Researcher: The target is Structural protein P5 from Alistipes indistinctus, possibly just one domain of it: MSNARGIRNNNPGNIRKDGSVWRGEVAGPDKSFKTFETMAWGIRAIYHLLNNYRLLYGCDTIEKMIRRWAPPEDGNDTESYISTVANLSGVPRTSRLTTTDRSVMEPIVRAMLRVETGMDVSAADYNQAWERFLKHKK

The starting design is a 91-residue minibinder: SRFERRRERRRELLEMMKNREGLERLEEDARELAAMLKAGELEPNPLTKEFLDDAPEVFEDMEKNGADPELIKELKALAREYKEKYFGRRR

The two are predicted to dock like this:
């Protein structure tokens, strides 16, 4: 059914605690996953992470990003995840991505959130997330 | 394992360097990284720390595959300064 954990934590990407504190991150009761103050910060965190994947490791396609995001070594069905994101976003899995292009990246992140939570998030949250990503993309 | 994921990431970078288009993509990203490092805009986190552990080999491989040697020289210096600033020795 629905994945309420990501919604409850305002962390729709289910980003794990890693000893660092990200922008918009707040203390929360979940011992394994980060909590963000708002859904917009949680979505922004996903844009931020994907941009870092490209910038630091050359992960500039859906398949490269998803292999790092949900690696098969962690028990994920990574190929199914890649196929689903490419299909839902309409972006071929090997096409080079411009991570600062909202028209490309938002459909990809929407598809990822569908996989992670099974739910859609409001347009307002995506608008705010993108504005925050551009302001704090590093 | 985290070790295996790090090795896979390095291998993916090496594969990109094998052709001109892939190397050009990496150089574009490297120039952006250099600009961010100069401006103090790259905030430290576990991903940037992990990258710095890989960086000496990555920069050397880029240079060997034809990347601009002045860019690589600059990146080495910037990465060293960044590493000292945020992950320097504390006892």
């Amino acid at each position: 059914m629905s994945n309420a954990r990501g919604i409850r934590n305002n962390n729709p990407g289910n980003i794990r605690k890693d000893g660092s504190v990200w922008r918009g991150e707040v203390a929360g009761p979940d011992k394994s996953f980060k909590t963000f103050e708002t859904m917009a910060w949680g979505i922004r965190a996903i844009y931020h992470l994907l941009n870092n994947y490209r910038l630091l490791y050359g992960c500039d396609t859906i398949e490269k990003m998803i292999r790092r995001w949900a690696p098969p070594e962690d028990g994920n069905d990574t190929e199914s995840y890649i196929s689903t994101v490419a299909n839902l976003s309409g972006v071929p899995r090997t096409s080079r991505l411009t991570t600062t292009d909202r028209s490309v990246m938002e459909p990809i992140v929407r598809a990822m959130l569908r996989v992670e939570t099974g739910m859609d998030v409001s347009a307002a949250d995506y608008n705010q997330a993108w504005e925050r990503f551009l302001k704090h993309k590093k | 394992s985290r070790f295996e994921r790090r090795r896979e990431r390095r291998r993916e970078l090496l594969e990109m360097m094998k052709n001109r288009e892939g190397l050009e993509r990496l150089e574009e990203d490297a120039r952006e990284l250099a600009a961010m490092l100069k401006a103090g805009e790259l905030e430290p986190n576990p991903l940037t720390k992990e990258f710095l552990d890989d960086a000496p080999e990555v920069f050397e491989d880029m240079e060997k595959n034809g990347a601009d040697p002045e860019l690589i020289k600059e990146l080495k210096a910037l990465a060293r300064e960044y590493k000292e600033k945020y992950f320097g020795r504390r006892r």

What is the site like?

Modeller: It is largely helical, with a hydrophobic patch at Leu55, Leu56 and Tyr57 and many positive side chains, including Arg23, Arg54, Lys64, Arg68 and Arg96. The binder meets it with three helices and a loop. All structures and binding outcomes here are computed, not measured. Each step is compared with the running best, initially the starting design.

Researcher: The first step is Glu32Gln/Asp54Trp. Binder Glu32 forms a salt bridge with target Arg54 and lies against Leu55, while binder Asp54 grazes target Tyr57. What happens?

Modeller: The pair is predicted to be harmless, with no real gain, so it is not kept. Gln32 hydrogen-bonds to target Arg54, and Trp54 rests on Tyr57. Added packing may offset the lost charge pairing.

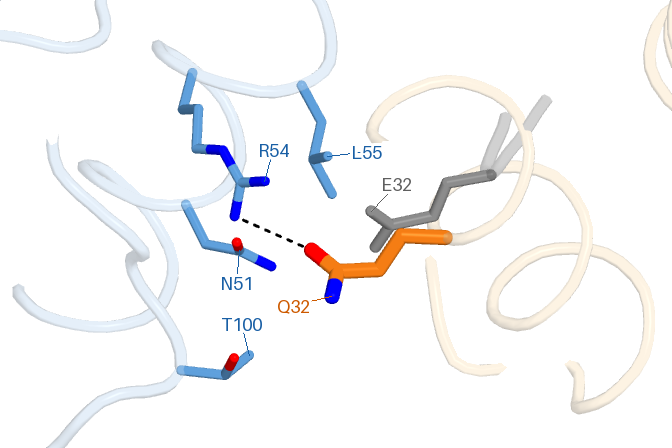
Glu32Gln beside target Arg54 and Leu55, with the old side chain gray, the new one orange and target residues blue. Dashes in these pictures mark polar contacts in a single prediction; the text counts only contacts that most of the models share.

Researcher: What about Arg9Ala/Leu13Glu in helix 1? Both original residues lean on target Tyr57, and Arg9 is near the like-charged target Arg68.

Modeller: This is predicted to weaken binding and is dropped. The binder has no reliable placement, so new contacts cannot be read. Removing two supports for the tyrosine ring is a plausible cause.

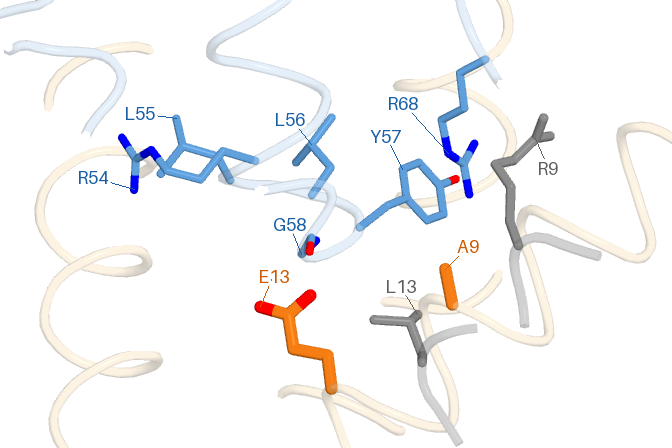
Arg9Ala/Leu13Glu near target Tyr57 and Arg68.

Researcher: And Ser1Thr? The binder's first residue has no lasting contact with the target.

Modeller: Predicted binding is essentially unchanged, and the serine stays. Threonine makes no steady contact either.

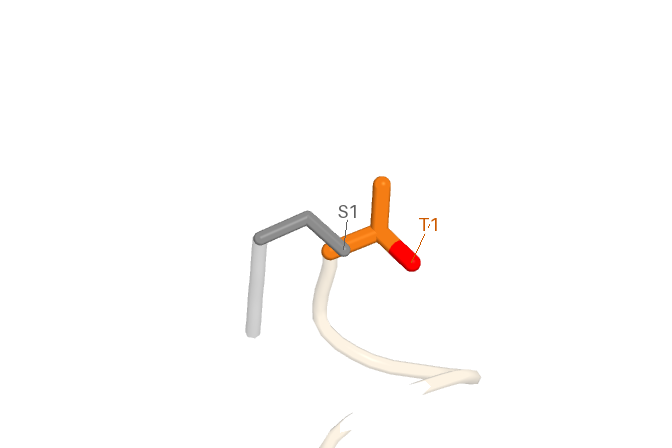
Ser1Thr, with no target residue close enough to draw.

Researcher: Next is Arg25Asp/Glu32Gln in helix 2. Arg25 pairs with target Asp60, close to the positive Lys64 and Arg96. Glu32 pairs with target Arg54.

Modeller: By the model, this design is less likely to bind, so it is set aside. The binder shifts, Asp25 pairs with target Arg96, and binder Glu28 loses that partner. Gln32 touches only target Leu55. Giving up the Asp60 and Arg54 bridges probably outweighs the new one.

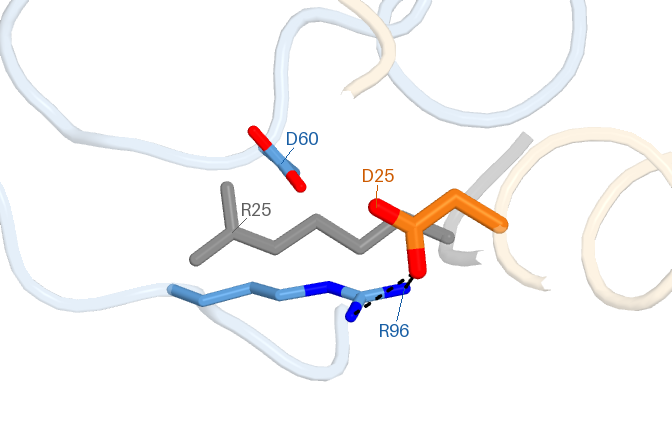
Arg25Asp with target Asp60 and Arg96.

Researcher: How does Arg2Glu fare? Arg2, in helix 1, has no stable target contact.

Modeller: It is predicted to strengthen binding greatly and becomes the running best. Glu2 has no steady partner either, though binder Arg9 now hydrogen-bonds through the backbone with target Arg68, Glu12 reaches target Lys64, and Glu43 meets target His48. Less positive charge may suit this arginine-rich site, but direct contacts do not explain the gain.

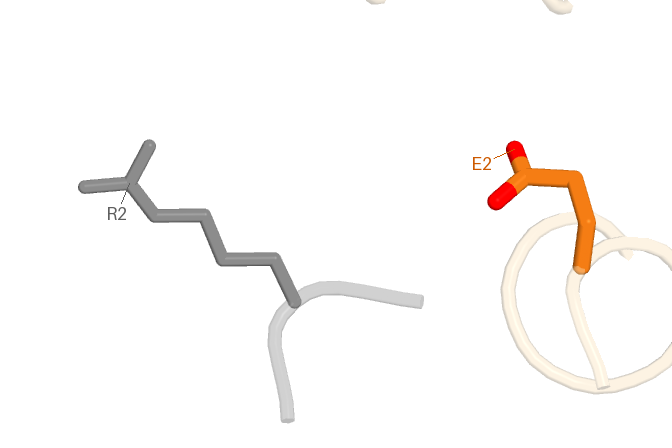
Arg2Glu, with the old binder laid onto the new pose and no target residue near enough to draw.

Researcher: Then Glu28Arg/Leu47Ile? Glu28 currently lacks a steady partner. Leu47, in helix 3, sits against target Asn52, Tyr53, Leu56 and Tyr57.

Modeller: The predicted effect is neutral, and the running best stands. Arg28 finds no partner, while Ile47 touches target Leu49, Asn52 and Tyr53. That spot seems to accept another aliphatic shape.

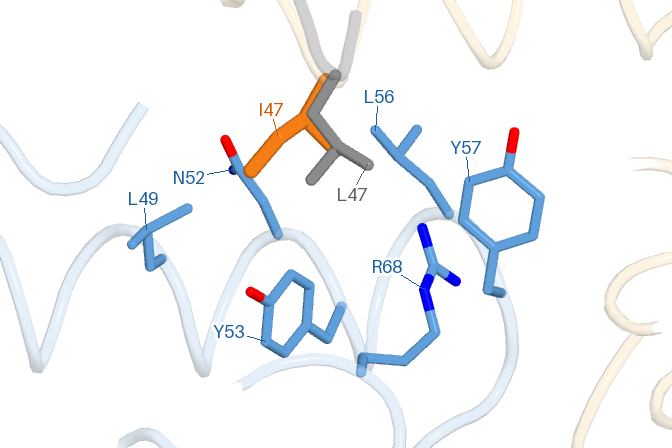
Leu47Ile among target Leu49, Asn52, Tyr53, Leu56 and Tyr57.

Researcher: What of Arg9Leu/Glu12Gln? Arg9 has its backbone hydrogen bond with target Arg68, and Glu12 lies along target Cys59 and Lys64.

Modeller: These swaps are predicted to be very harmful and are discarded. Leu9 packs against target Tyr57 and Arg68 without the hydrogen bond, and Gln12 only brushes its neighbours. Losing that bond, or the negative charge near target Lys64, could be responsible.

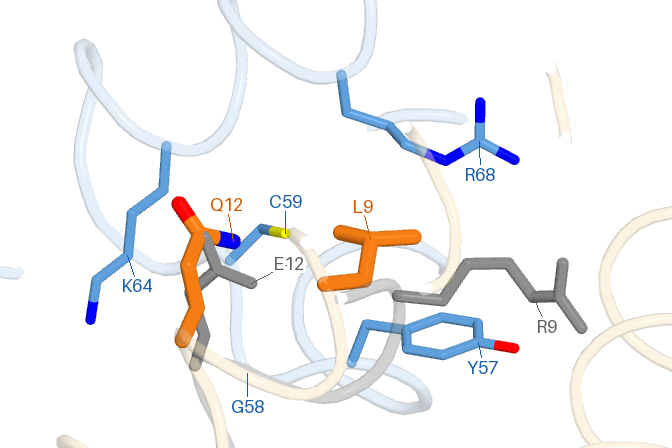
Arg9Leu/Glu12Gln near target Tyr57, Cys59, Lys64 and Arg68.

Researcher: Consider Met16Ile/Leu47Val. Met16 skims target Gly58, and Leu47 still contacts target Asn52, Tyr53, Leu56 and Tyr57.

Modeller: The combination is predicted to be helpful and is the new running best. Ile16 settles onto target Gly58, Val47 keeps Asn52 and Tyr53, and binder Arg25 regains its bridge to target Asp60. Compact branched side chains may seat the helices better, though neither swap can be credited alone.

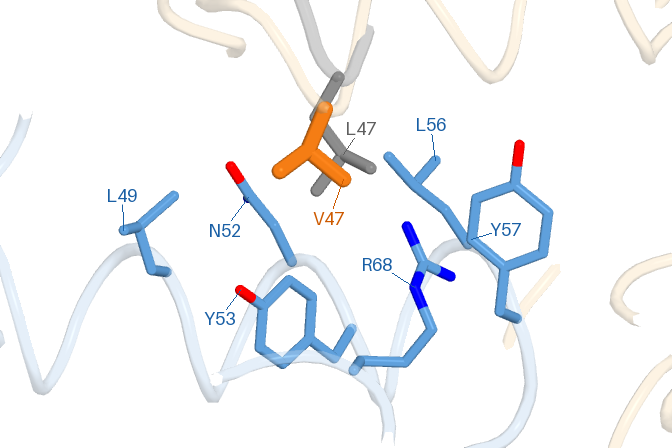
Leu47Val near target Asn52, Tyr53, Leu56 and Tyr57.

Researcher: And Leu13Arg/Glu43Ser? Leu13 rests on target Tyr57. Glu43, in the loop, bridges to target Arg23 and Arg44 and hydrogen-bonds to His48.

Modeller: Binding is predicted to weaken sharply, so neither is retained. Arg13 holds no steady contact, and Ser43 hardly reaches target Arg23 or Lys138. The design loses both a hydrophobic contact and an acid suited to a basic cluster, and either could matter.

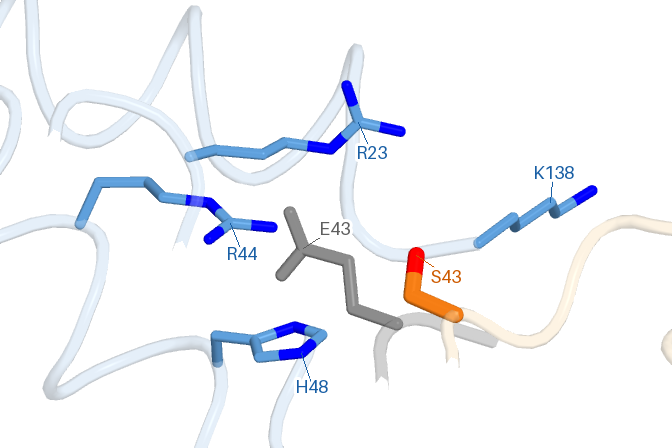
Glu43Ser with target Arg23, Arg44, His48 and Lys138.

Researcher: Now Arg5Lys/Asp29Asn. Arg5 forms a salt bridge with target Asp74. Asp29 forms one with target Arg54 and touches Leu55.

Modeller: The model makes this design more likely to bind, and it takes over as the running best. Lys5 keeps the bridge and also lies against target Glu73. Asn29 stays on target Leu55 and hydrogen-bonds to the Arg54 backbone. Its amide can donate a hydrogen bond, which aspartate normally cannot, but the gain may come from either swap.

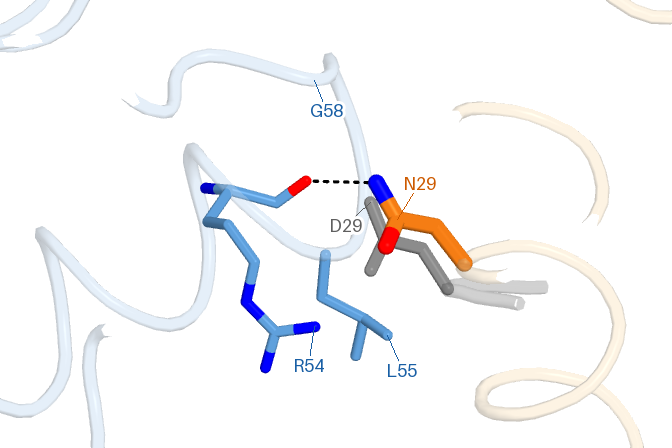
Asp29Asn beside target Arg54 and Leu55.

Researcher: What does Arg9Glu/Glu12Trp do? Arg9 now packs against target Tyr57 and Arg68, despite sharing the latter's charge. Glu12 just grazes target Arg67.

Modeller: It is predicted to be harmful and is left behind. Glu9 pairs with target Arg68, while Trp12 touches Lys64 and hydrogen-bonds to the Tyr57 backbone. However, position 9 leaves the tyrosine, and binder Lys5 loses its bridge to target Asp74. Those losses may outweigh the better charge match.

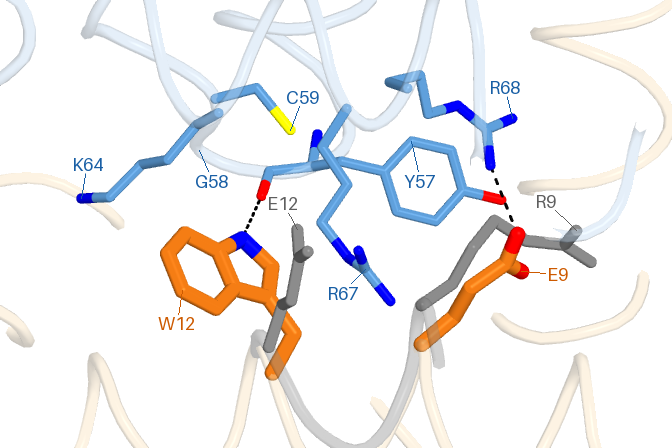
Arg9Glu/Glu12Trp near target Tyr57, Lys64, Arg67 and Arg68.

Researcher: How about Leu33Asn? Leu33, in helix 2, nestles against target Leu55 and Leu56.

Modeller: By the model, the design is far less likely to bind, so leucine stays. Asn33 scarcely meets target Leu56, and binder Met36 comes off Leu55 too. A shorter, polar side chain is probably poor cover for these exposed leucines.

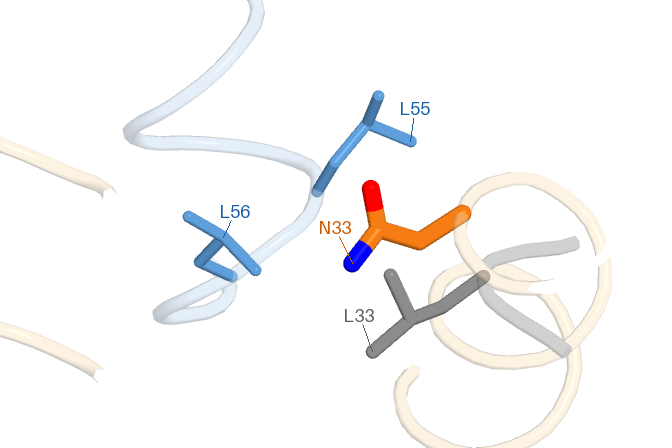
Leu33Asn facing target Leu55 and Leu56.

Researcher: Take Leu13Ala/Glu50Ala. Leu13 sits on target Tyr57, and Glu50, in helix 3, has a salt bridge with target Arg68.

Modeller: The prediction is for much weaker binding, and the running best holds. Ala13 loses steady contact, and Ala50 only brushes target Tyr57. Binder Glu12 picks up target Arg68, apparently without making up for the missing packing and original bridge.

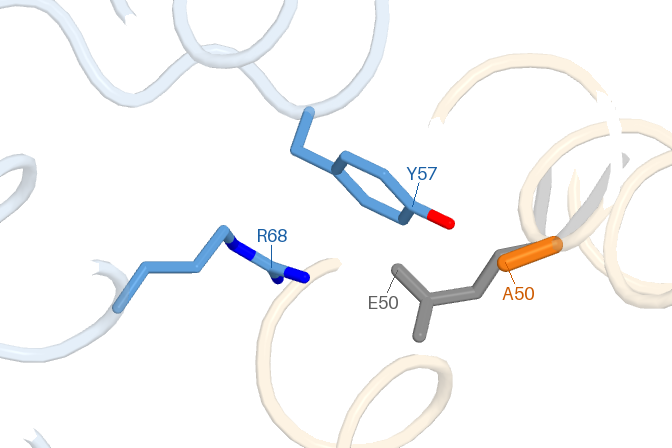
Glu50Ala near target Tyr57 and Arg68.

Researcher: And Asn45Gln/Glu50Trp? Asn45, in the loop, hydrogen-bonds to target His48 and Asn52. Glu50 pairs with target Arg68.

Modeller: This is predicted to be strongly harmful and is not adopted. Gln45 keeps target Asn52 but trades His48 for packing against Trp22. Trp50 makes a backbone hydrogen bond with target Tyr57, with no bridge to Arg68. Both steps that remove Glu50 fare badly, suggesting the acid matters, though neither isolates it.

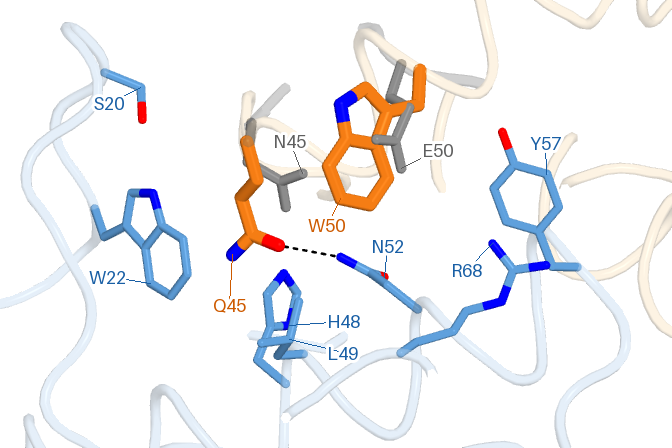
Asn45Gln/Glu50Trp with target Trp22, His48, Asn52, Tyr57 and Arg68.

Researcher: What about Glu4Tyr? Glu4, in helix 1, makes only glancing contact with target Glu73.

Modeller: The swap is predicted to be harmless but no improvement, and is not carried forward. Tyr4 finds no steady partner, so this position seems peripheral.

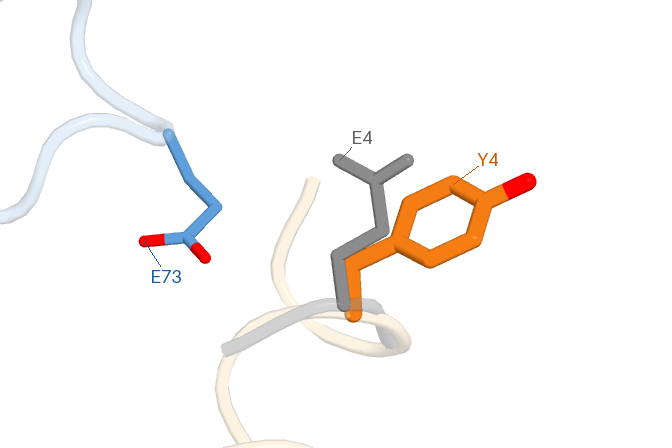
Glu4Tyr near target Glu73.

Researcher: Then Val47Asp? Val47 is tucked against target Asn52 and Tyr53.

Modeller: It is predicted to weaken binding, so valine remains. Asp47 bridges to target Arg68 but gives up valine's packing. Binder Lys5, Arg9 and Ile16 also lose contacts. A charge probably fits poorly where aliphatic side chains sit comfortably.

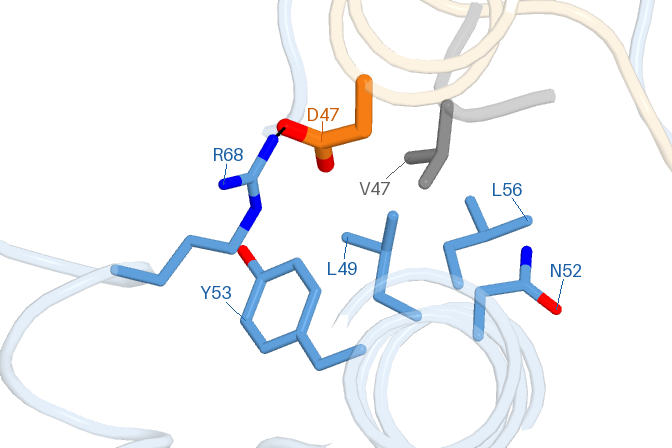
Val47Asp among target Asn52, Tyr53 and Arg68.

Researcher: And Leu42Phe? Leu42, in the loop, lightly touches target Leu55 and Lys138.

Modeller: Binding becomes less likely, by the model, and the swap is dropped. Phe42 packs against target Leu55 and Leu56, but binder Glu43 loses its contacts with target Arg44 and His48, and Asn45 loses its hydrogen bond to target Asn52. The bulky ring may push the loop out of position.

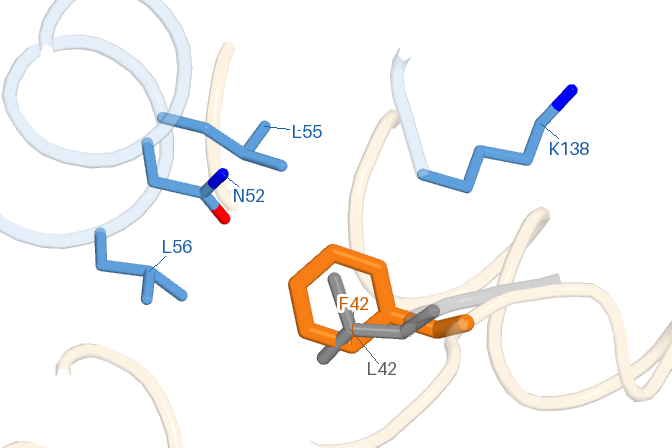
Leu42Phe near target Asn52, Leu55, Leu56 and Lys138.

Researcher: Which design is best overall?

Modeller: The one carrying Arg2Glu/Arg5Lys/Met16Ile/Asp29Asn/Leu47Val. It has a confidently modelled interface and is predicted to be far more likely to bind than the start. Its sequence is: SEFEKRRERRRELLEIMKNREGLERLEENARELAAMLKAGELEPNPVTKEFLDDAPEVFEDMEKNGADPELIKELKALAREYKEKYFGRRR

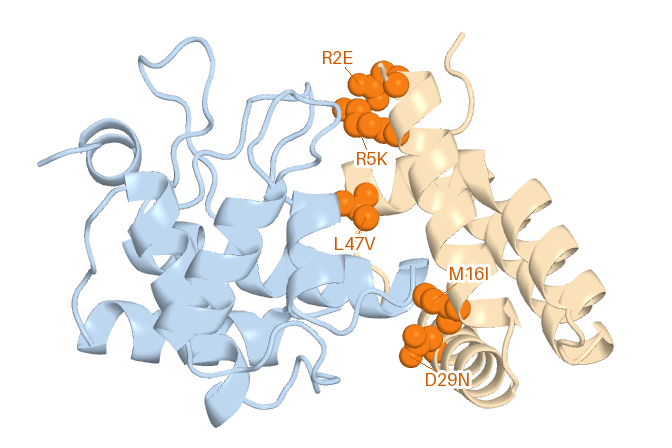
The final complex, with the target pale blue, the binder pale orange and side chains that differ from the start as orange spheres.

Researcher: So what does this target want from a binder?

Modeller: The predictions favor hydrophobic cover for target Leu55, Leu56 and Tyr57, supplied by binder Leu13, Leu33, Met36 and Phe51, with Arg9 also against the tyrosine. They favor aliphatic side chains at binder 16, over target Gly58, and 47, against target Asn52 and Tyr53. Leu33 and Val47 have the clearest support, since each is replaced on its own.

Around that core, they favor matched charges: binder Glu43 with target Arg23 and Arg44, Glu50 with target Arg68, Arg25 with target Asp60, and Lys5 with target Asp74. Binder Asn29 and Asn45 add hydrogen bonds. Most of this evidence comes from paired swaps. Glutamate is also preferred to arginine at binder 2, despite having no steady contact.

The predictions argue against asparagine at binder 33, an acid at 47 and an aromatic ring at 42. More generally, avoid buying a new salt bridge or extra packing at the expense of contacts already in place.